# Substitutions in an antibody Fv against an AsnC/Lrp ligand binding domain

The antibody covered a patch of helices, loops and strands where acidic and basic side chains lay among hydrophobic ones. This surface belonged to an AsnC/Lrp ligand binding domain-containing transcription regulator from Alphaproteobacteria.

Target: MRRLFVQIKCKLGLWRGIANEIAIKELHSEIYSNNGEYDIVTKTYLENFNEAPNLVSKMMSNIEGIEKTSTMFAFDPF

Starting Fv: VH: DVQLQESGPSLVKPSQTLSLTCSVTGDSITSGRWSWIRKFPGNRLEYMGYVPRHRSPTYNPSLKSRISITRDTSKNQYYLDLNSVTTEDTATYYCANLAKGYWGQGTLVTVSA VL: DIVLTQSPATLSVTPGNSVSLSCRASQSVDRALHWYQQKSHESPRLLIKFATRSESGIPSRFSGSGSGTDFTLSINSVETEDFGMYFCQQLMGLPYTFGGGTKLEIK

In silico complex, binder last:
Amino acid sequence: MRRLFVQIKCKLGLWRGIANEIAIKELHSEIYSNNGEYDIVTKTYLENFNEAPNLVSKMMSNIEGIEKTSTMFAFDPF
Amino acid sequence: DVQLQESGPSLVKPSQTLSLTCSVTGDSITSGRWSWIRKFPGNRLEYMGYVPRHRSPTYNPSLKSRISITRDTSKNQYYLDLNSVTTEDTATYYCANLAKGYWGQGTLVTVSA
Amino acid sequence: DIVLTQSPATLSVTPGNSVSLSCRASQSVDRALHWYQQKSHESPRLLIKFATRSESGIPSRFSGSGSGTDFTLSINSVETEDFGMYFCQQLMGLPYTFGGGTKLEIK
């Protein structure tokens, strides 16, 4: 199983609504609010990393107020 | 095109279990929130619950002791079981994906002796 | 549970006139509010998602506004096909409750 992490930075005051929009899509495996540079983090289990571009595109589509995202592939657990 | 189709009995006796199937074509149930919703006589809609991607199903607390929502990803189907039904469970039952706005046609289930 | 109160319960309108339907939440739902149309013997049809965002294929005469606790569905120049039931639904907190509906009927 491959692991994909996406961190999301939202416009001020919009993170709860954006988190809810992402949550309802349920394209992720896990979603959390977090503090720090980003407001939201998702974790998704994939069969192959080549699935990631399509999934991230669908996850972010039609959601207003996202300022930036950071996508990370996790290769091996320790 | 995505289609959701409810199937199951139209008549259930009181105290029995109401069992319905939602068959989904054109999209995969492995992702998304796949829900059951019912509409009572008199136009009242009630959200019943959903089955998520990788977590246990989430239920309306009013039904928690009687409801079970399960899925079979190999058949692309998900299911509703409602135990110990009464005549007050008579309703039109819908399967739905609320994020995408997909709804089945609905199936009327009558609970009567 | 988050209670949604729709008003009025019934709204009579002459085709060509404009109307506004109200949905009020018992607590903030931010922008997580959907509007549906349901005609007799049909499934609900999603019109507006997340308070203001029109669903694909919905006529431009339908629009949504509001956030927090007060929401409005506006229909400019009502057409005969628009008569039926309208429901709001909140998607902020489980269970995802519905309003009691507004019946839009011909005057």
């Amino acid at each position: 199983m491959r692991r994909l992490f996406v961190q999301i930075k939202c416009k001020l005051g919009l993170w709860r609504g954006i988190a809810n929009e992402i949550a309802i899509k349920e394209l992720h495996s896990e979603i959390y609010s977090n503090n720090g540079e980003y407001d939201i983090v998702t974790k998704t289990y994939l069969e192959n990393f080549n699935e990631a571009p399509n999934l991230v595109s669908k996850m972010m589509s039609n959601i207003e107020g996202i300022e930036k995202t950071s996508t990370m592939f996790a290769f091996d657990p320790f | 095109d995505v289609q959701l189709q409810e199937s199951g009995p139209s008549l259930v006796k009181p105290s029995q279990t109401l069992s319905l199937t939602c068959s989904v074509t054109g999209d995969s149930i492995t992702s998304g929130r796949w829900s059951w919703i019912r509409k009572f006589p008199g136009n009242r809609l009630e959200y019943m619950g959903y089955v998520p991607r990788h977590r246990s199903p989430t239920y309306n607390p009013s039904l928690k002791s009687r409801i079970s929502i399960t899925r079979d990803t190999s058949k692309n189907q998900y299911y509703l079981d409602l135990n110990s039904v009464t005549t007050e469970d008579t309703a039109t039952y819908y399967c739905a994906n609320l994020a995408k706005g997909y709804w089945g046609q609905g199936t009327l289930v009558t609970v009567s002796a | 549970d988050i209670v949604l109160t729709q008003s009025p319960a019934t709204l009579s309108v002459t085709p060509g006139n404009s109307v506004s339907l109200s949905c009020r939440a018992s607590q903030s739902v931010d922008r997580a509010l959907h509007w549906y149309q349901q005609k007799s013997h049909e499934s609900p049809r999603l019109l507006i998602k997340f308070a203001t965002r029109s669903e694909s294929g919905i006529p431009s005469r339908f629009s949504g506004s509001g956030s927090g606790t007060d929401f409005t569905l506006s229909i400019n120049s009502v057409e005969t096909e628009d008569f039926g039931m309208y429901f709001c639904q909140q998607l902020m907190g489980l269970p995802y409750t519905f309003g009691g509906g507004t019946k839009l009927e011909i005057k």

All structures and effects described here were predicted by computer, not measured. H: and L: mark the antibody's heavy and light chains, each numbered sequentially; target residues have no prefix. Each step modified the parent, the best design up to that point.

## Step 1: H:R53L, H:H54N and L:R53N

These substitutions were predicted to weaken binding greatly. In CDR-H2, H:R53 had hydrogen-bonded to the Y45 backbone and H:H54 to S29, while L:R53 in CDR-L2 had paired with E21. The variant could not be placed reliably, and the starting design remained the parent.

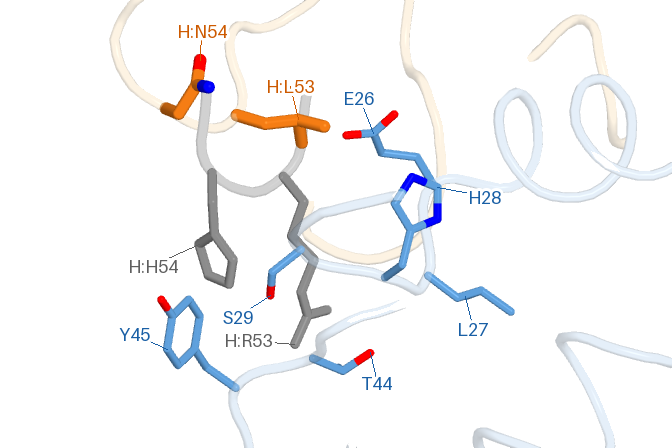
H:R53L and H:H54N are overlaid on the parent's pose near S29 and Y45, with old side chains gray, new ones orange and target residues blue. Here and below, any dashes link polar atoms that lie close in one sampled model; the text goes by what most predictions agree on, which may be fewer bonds.

## Step 2: H:S31Y and L:F50R

This pair gave a predicted gain. In CDR-H1, tyrosine packed against L27, which serine had only grazed. In CDR-L2, arginine gave up phenylalanine's contact with I24 but added a hydrogen bond to N20 and a salt bridge with E21. Nearby, H:Y50 gained a hydrogen bond to E26, though H:H54 lost its packing. Neither substitution was tested alone, and both were carried forward.

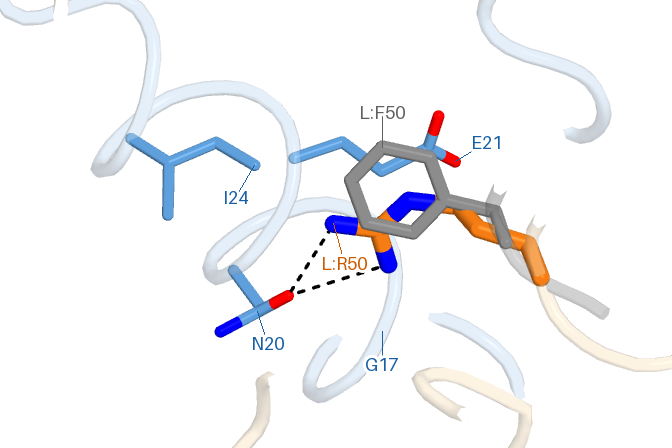
L:F50R is shown beside N20, E21 and I24.

## Step 3: H:G32T and H:R53Y

A large predicted loss followed, and the parent stood. H:G32 had made a backbone hydrogen bond with K25, whereas H:R53 had only brushed L27. With the variant's position uncertain, the contacts offered no explanation.

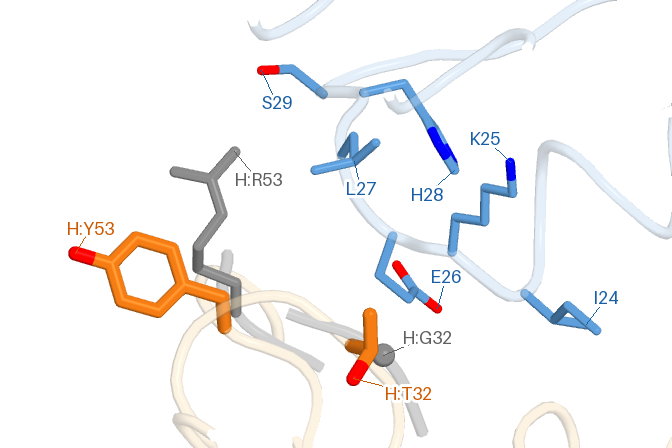
H:G32T and H:R53Y are overlaid on the parent's pose near K25 and L27.

## Step 4: H:G32W and H:H54Y

The two aromatics were predicted to strengthen binding. Tryptophan retained the backbone hydrogen bond with K25 and added packing against I24 and K25. Tyrosine lay against H28, S29 and Y45, where histidine had scarcely reached S29. Both larger side chains plausibly buried more surface, and both entered the parent.

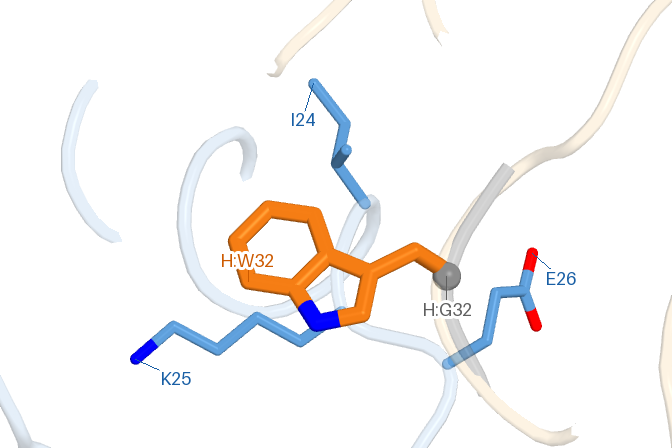
H:G32W is shown with I24, K25 and E26.

## Step 5: H:Y50P, H:Y54F and L:L91P

Predicted binding weakened sharply, and the set was dropped. H:Y50 in CDR-H2 had hydrogen-bonded to E26, and L:L91 in CDR-L3 had packed against I24 while its backbone bonded to N20. No dependable complex emerged. Proline restricts the backbone and may have distorted either loop, so little could be learned about removing the H:Y54 hydroxyl.

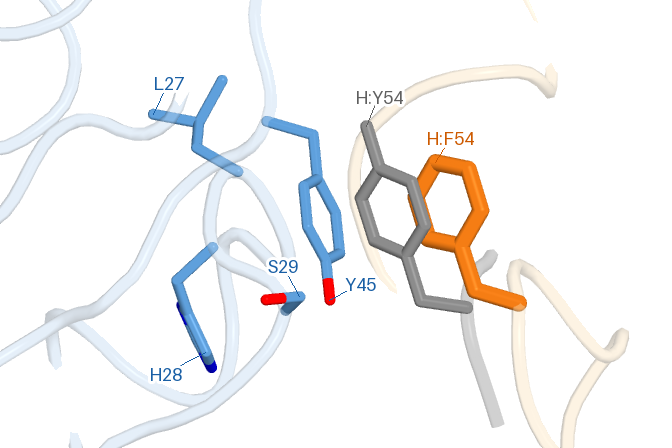
H:Y54F is overlaid on the parent's pose near H28, S29 and Y45.

## Step 6: H:R33T and H:R55L

Replacing these arginines brought a large predicted loss, so both stayed. Each had formed a salt bridge with E26, one from CDR-H1 and one from CDR-H2. The variant had no clear placement, perhaps because neutral side chains could not balance that carboxylate.

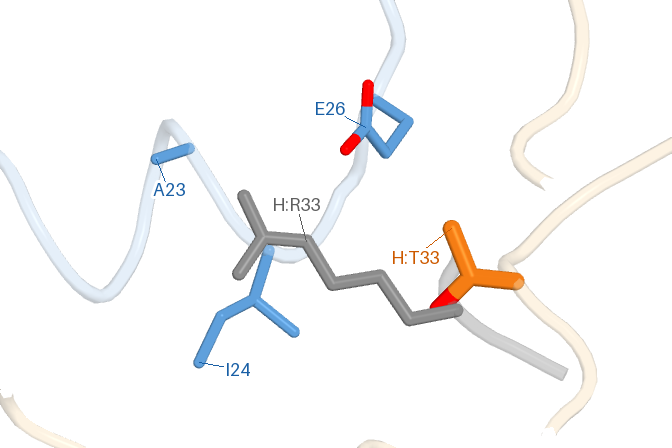
H:R33T is overlaid on the parent's pose near A23, I24 and E26.

## Step 7: L:D30Q and L:Y96M

This pair was predicted to weaken binding and was discarded. Glutamine in CDR-L1 preserved the hydrogen bond to the G17 backbone, while methionine in CDR-L3 lost a marginal contact with I24. Such small differences did not readily explain the result.

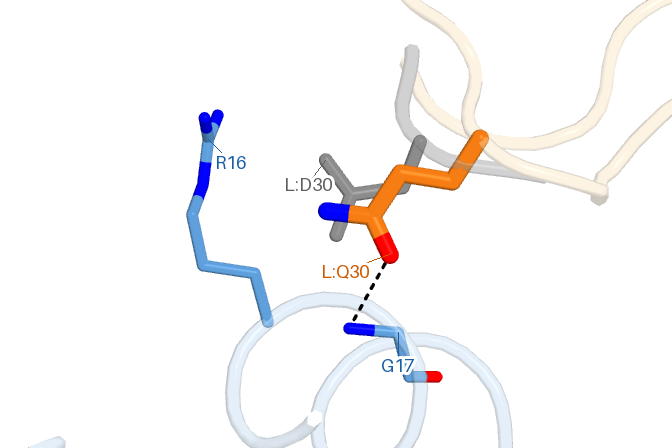
L:D30Q is shown beside R16 and G17.

## Step 8: L:D30T, L:A32L and L:R53Y

The result was a large predicted loss, leaving the parent unchanged. Leucine in CDR-L1 packed against N20 and E21, but L:R50 lost its contacts with those same residues, suggesting competition for space. Threonine also gave up the G17 hydrogen bond, and tyrosine the salt bridge from L:R53, so E21 lost both arginine partners.

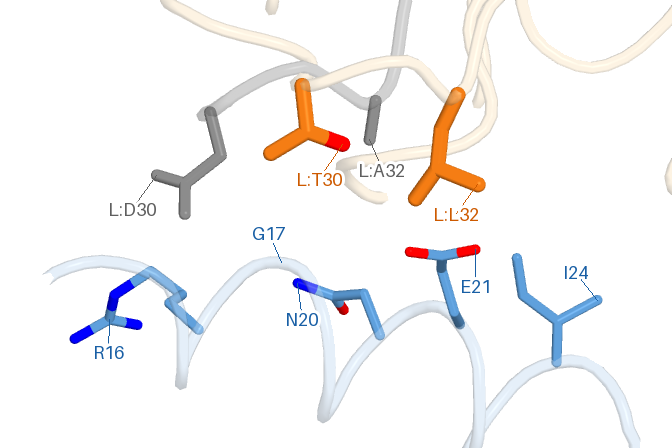
L:A32L and L:D30T are shown with G17, N20 and E21.

## Step 9: H:Y31T and H:Y54R

Exchanging these tyrosines was predicted to weaken binding severely. H:Y31 had covered L27, and H:Y54 had covered H28, S29 and Y45. Short threonine and flexible, charged arginine probably replaced the rings poorly, although the new geometry was uncertain. Both tyrosines were retained.

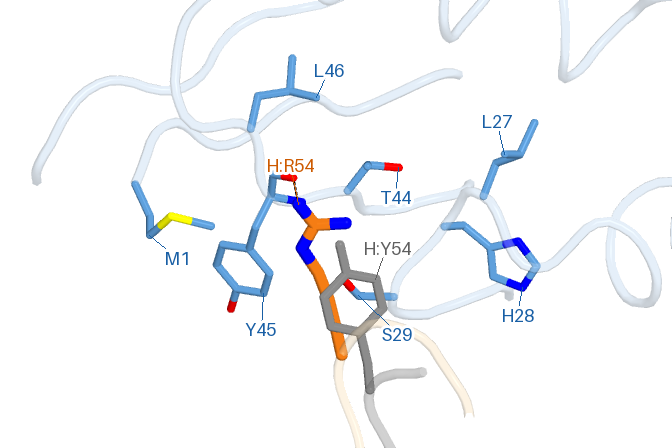
H:Y54R is shown near H28, S29 and Y45.

## Step 10: H:Y50G and L:L91F

These substitutions produced a steep predicted loss and were set aside. Glycine removed a side chain that had bonded to E26, and phenylalanine may have been too bulky for leucine's place against I24. No trustworthy structure was available to check either idea.

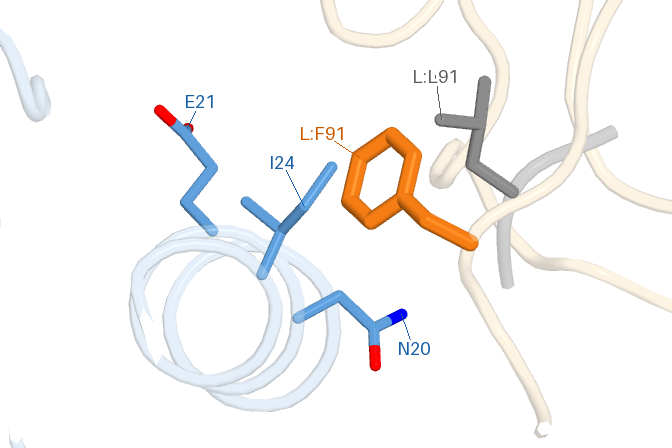
L:L91F is shown near N20, E21 and I24.

## Step 11: H:Y50K, H:Y54G and L:R50K

Binding was predicted to weaken greatly, and the parent was kept. Glycine removed the ring lying against Y45. The lysines replaced partners of E26 and E21, but despite their complementary charge, the variant found no convincing orientation.

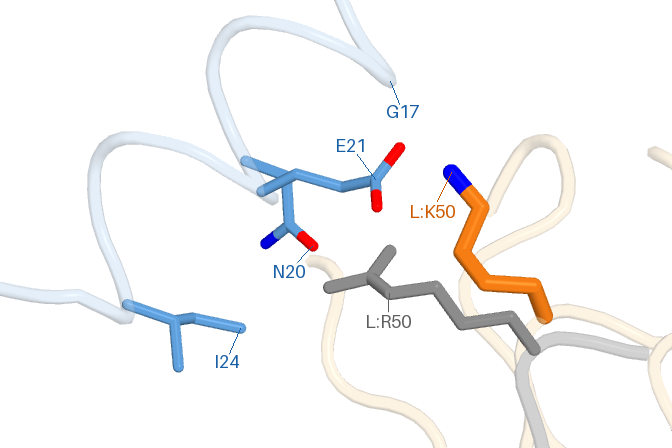
L:R50K is overlaid on the parent's pose near N20 and E21.

## Step 12: H:S56P, H:K100N and L:R50F

Together these yielded a predicted gain and were carried forward. The restored phenylalanine packed against E21 and I24, giving up arginine's polar bonds. Neither H:56 in CDR-H2 nor H:100 in CDR-H3 touched the target consistently, before or after, so any effect of theirs was probably indirect.

Elsewhere, H:D27 gained a salt bridge with K58, and H:Y31 both packed against and hydrogen-bonded to E51. H:W32 and H:Y50 lost their hydrogen bonds. This suggested a shifted fit that could not be assigned to one substitution.

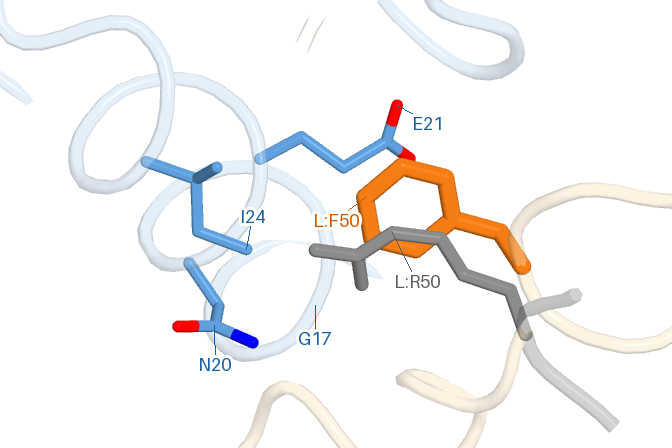
L:R50F is shown with N20, E21 and I24.

## Step 13: L:K49R and L:R53T

Predicted binding was essentially unchanged, and the parent stayed. Framework position L:49 only skimmed N62 with either side chain. Threonine lost the E21 salt bridge and the hydrogen bond to the N62 backbone, suggesting that these were dispensable in this parent.

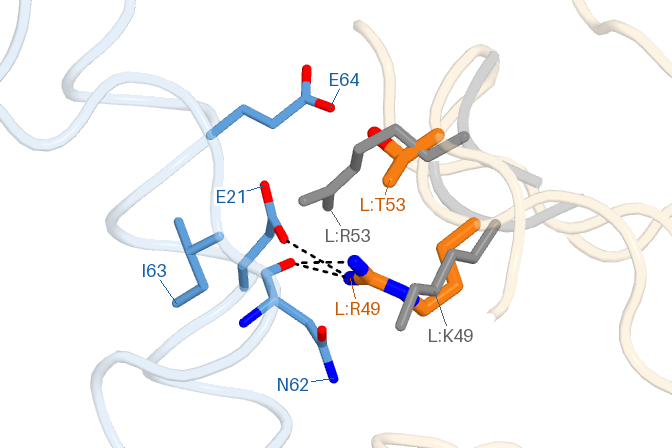
L:R53T and L:K49R are shown near E21, N62 and E64.

## Step 14: H:R33V, H:R53Q and L:M92W

A large predicted loss ruled out this set. Valine still touched E26 but lost the salt bridge and the hydrogen bond to the A23 backbone. Glutamine gave up the salt bridge that H:R53 now made with E51, and H:Y31 also left E51. New contacts, including the CDR-L3 tryptophan against N20, apparently could not compensate.

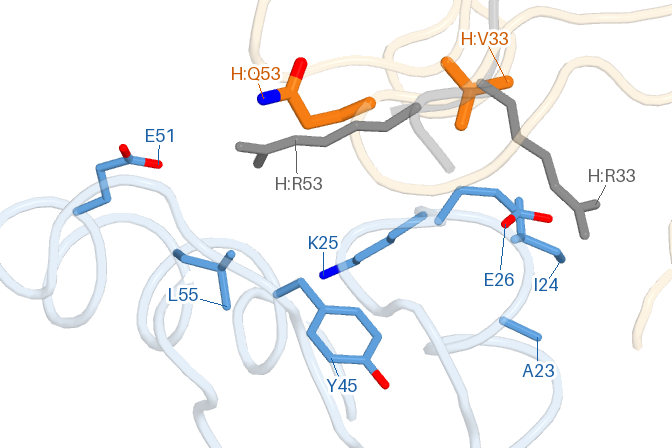
H:R33V and H:R53Q are shown with A23, E26 and E51.

## Step 15: H:R33K, H:R53M and L:F50V

This combination was predicted to weaken binding substantially and was not kept. Lysine preserved the E26 salt bridge but no longer packed against I24, and neither did valine. Methionine traded the E51 salt bridge for contact with L27 and L55, while H:Y31 lost its packing against L27 and E51. Preserving the charge at H:33 seemed insufficient amid these changes.

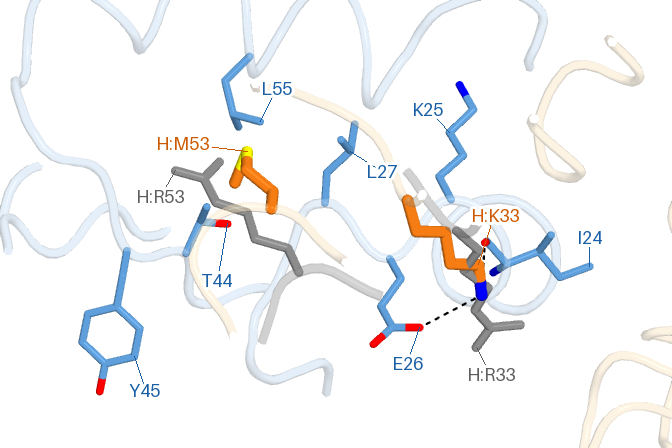
H:R33K and H:R53M are shown with I24, E26, L27 and L55.

## Step 16: H:D27E, H:Y54N and L:K49R

The predicted loss was large, and the parent remained. Glutamate maintained the K58 salt bridge, and L:R49 stayed peripheral. Asparagine hydrogen-bonded to S29 but lacked tyrosine's packing across H28, S29, T44 and Y45 and its bond to the Y45 backbone. The missing ring was the likeliest cause, though it was not isolated.

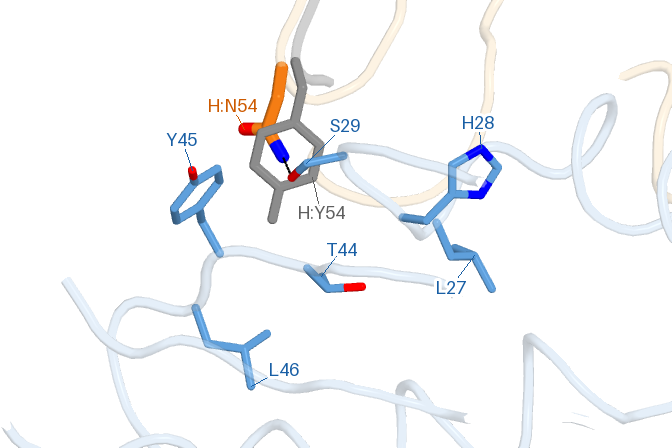
H:Y54N is shown beside H28, S29, T44 and Y45.

## Step 17: H:R53G, H:Y54R and L:L91F

These changes were predicted to weaken binding sharply and were rejected. They removed an E51 salt bridge partner, replaced the ring against Y45 and enlarged a side chain facing I24. The modelled complex was too uncertain to show which mattered most.

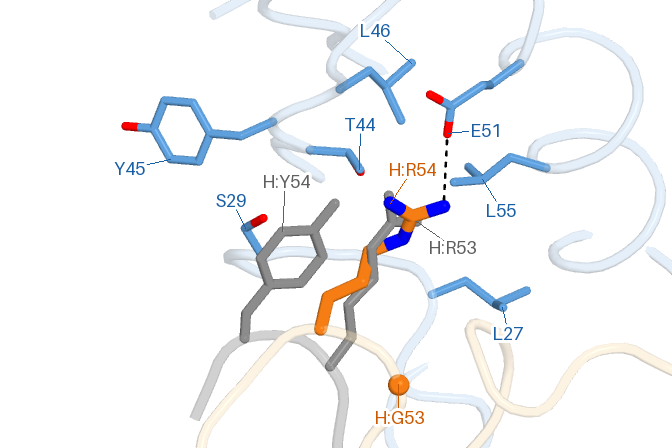
H:Y54R and H:R53G are shown near S29, Y45 and E51.

## The final design and what the target wants

The design from step 12 was the best overall, with a large predicted gain over the start. It carried H:S31Y, H:G32W, H:H54Y, H:S56P and H:K100N, while L:50 had returned to phenylalanine.

Final Fv: VH: DVQLQESGPSLVKPSQTLSLTCSVTGDSITYWRWSWIRKFPGNRLEYMGYVPRYRPPTYNPSLKSRISITRDTSKNQYYLDLNSVTTEDTATYYCANLANGYWGQGTLVTVSA VL: DIVLTQSPATLSVTPGNSVSLSCRASQSVDRALHWYQQKSHESPRLLIKFATRSESGIPSRFSGSGSGTDFTLSINSVETEDFGMYFCQQLMGLPYTFGGGTKLEIK

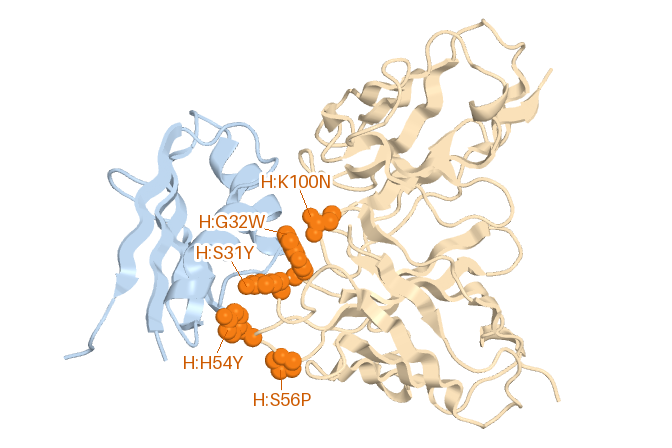
The final complex is shown with the target pale blue, the binder pale orange and side chains that differ from the start as orange spheres.

Because substitutions came in groups, preferences at single positions remained inferences. The predictions favored large heavy-chain aromatics: H:Y31 against L27, E51, L55 and K58; H:W32 against K25, L27 and K58; and H:Y54 across H28, S29, T44 and Y45. They also favored complementary charges, with H:R33 and H:R55 at E26, H:R53 at E51 and H:D27 at K58. Hydrophobic H:A99, L:F50 and L:L91 surrounded I24, whereas the L:R53 salt bridge appeared optional.

The predictions disfavored combinations that removed the heavy-chain arginines or interface tyrosines, put proline or glycine at H:50, placed proline or phenylalanine at L:91, or crowded N20 and E21 from L:32.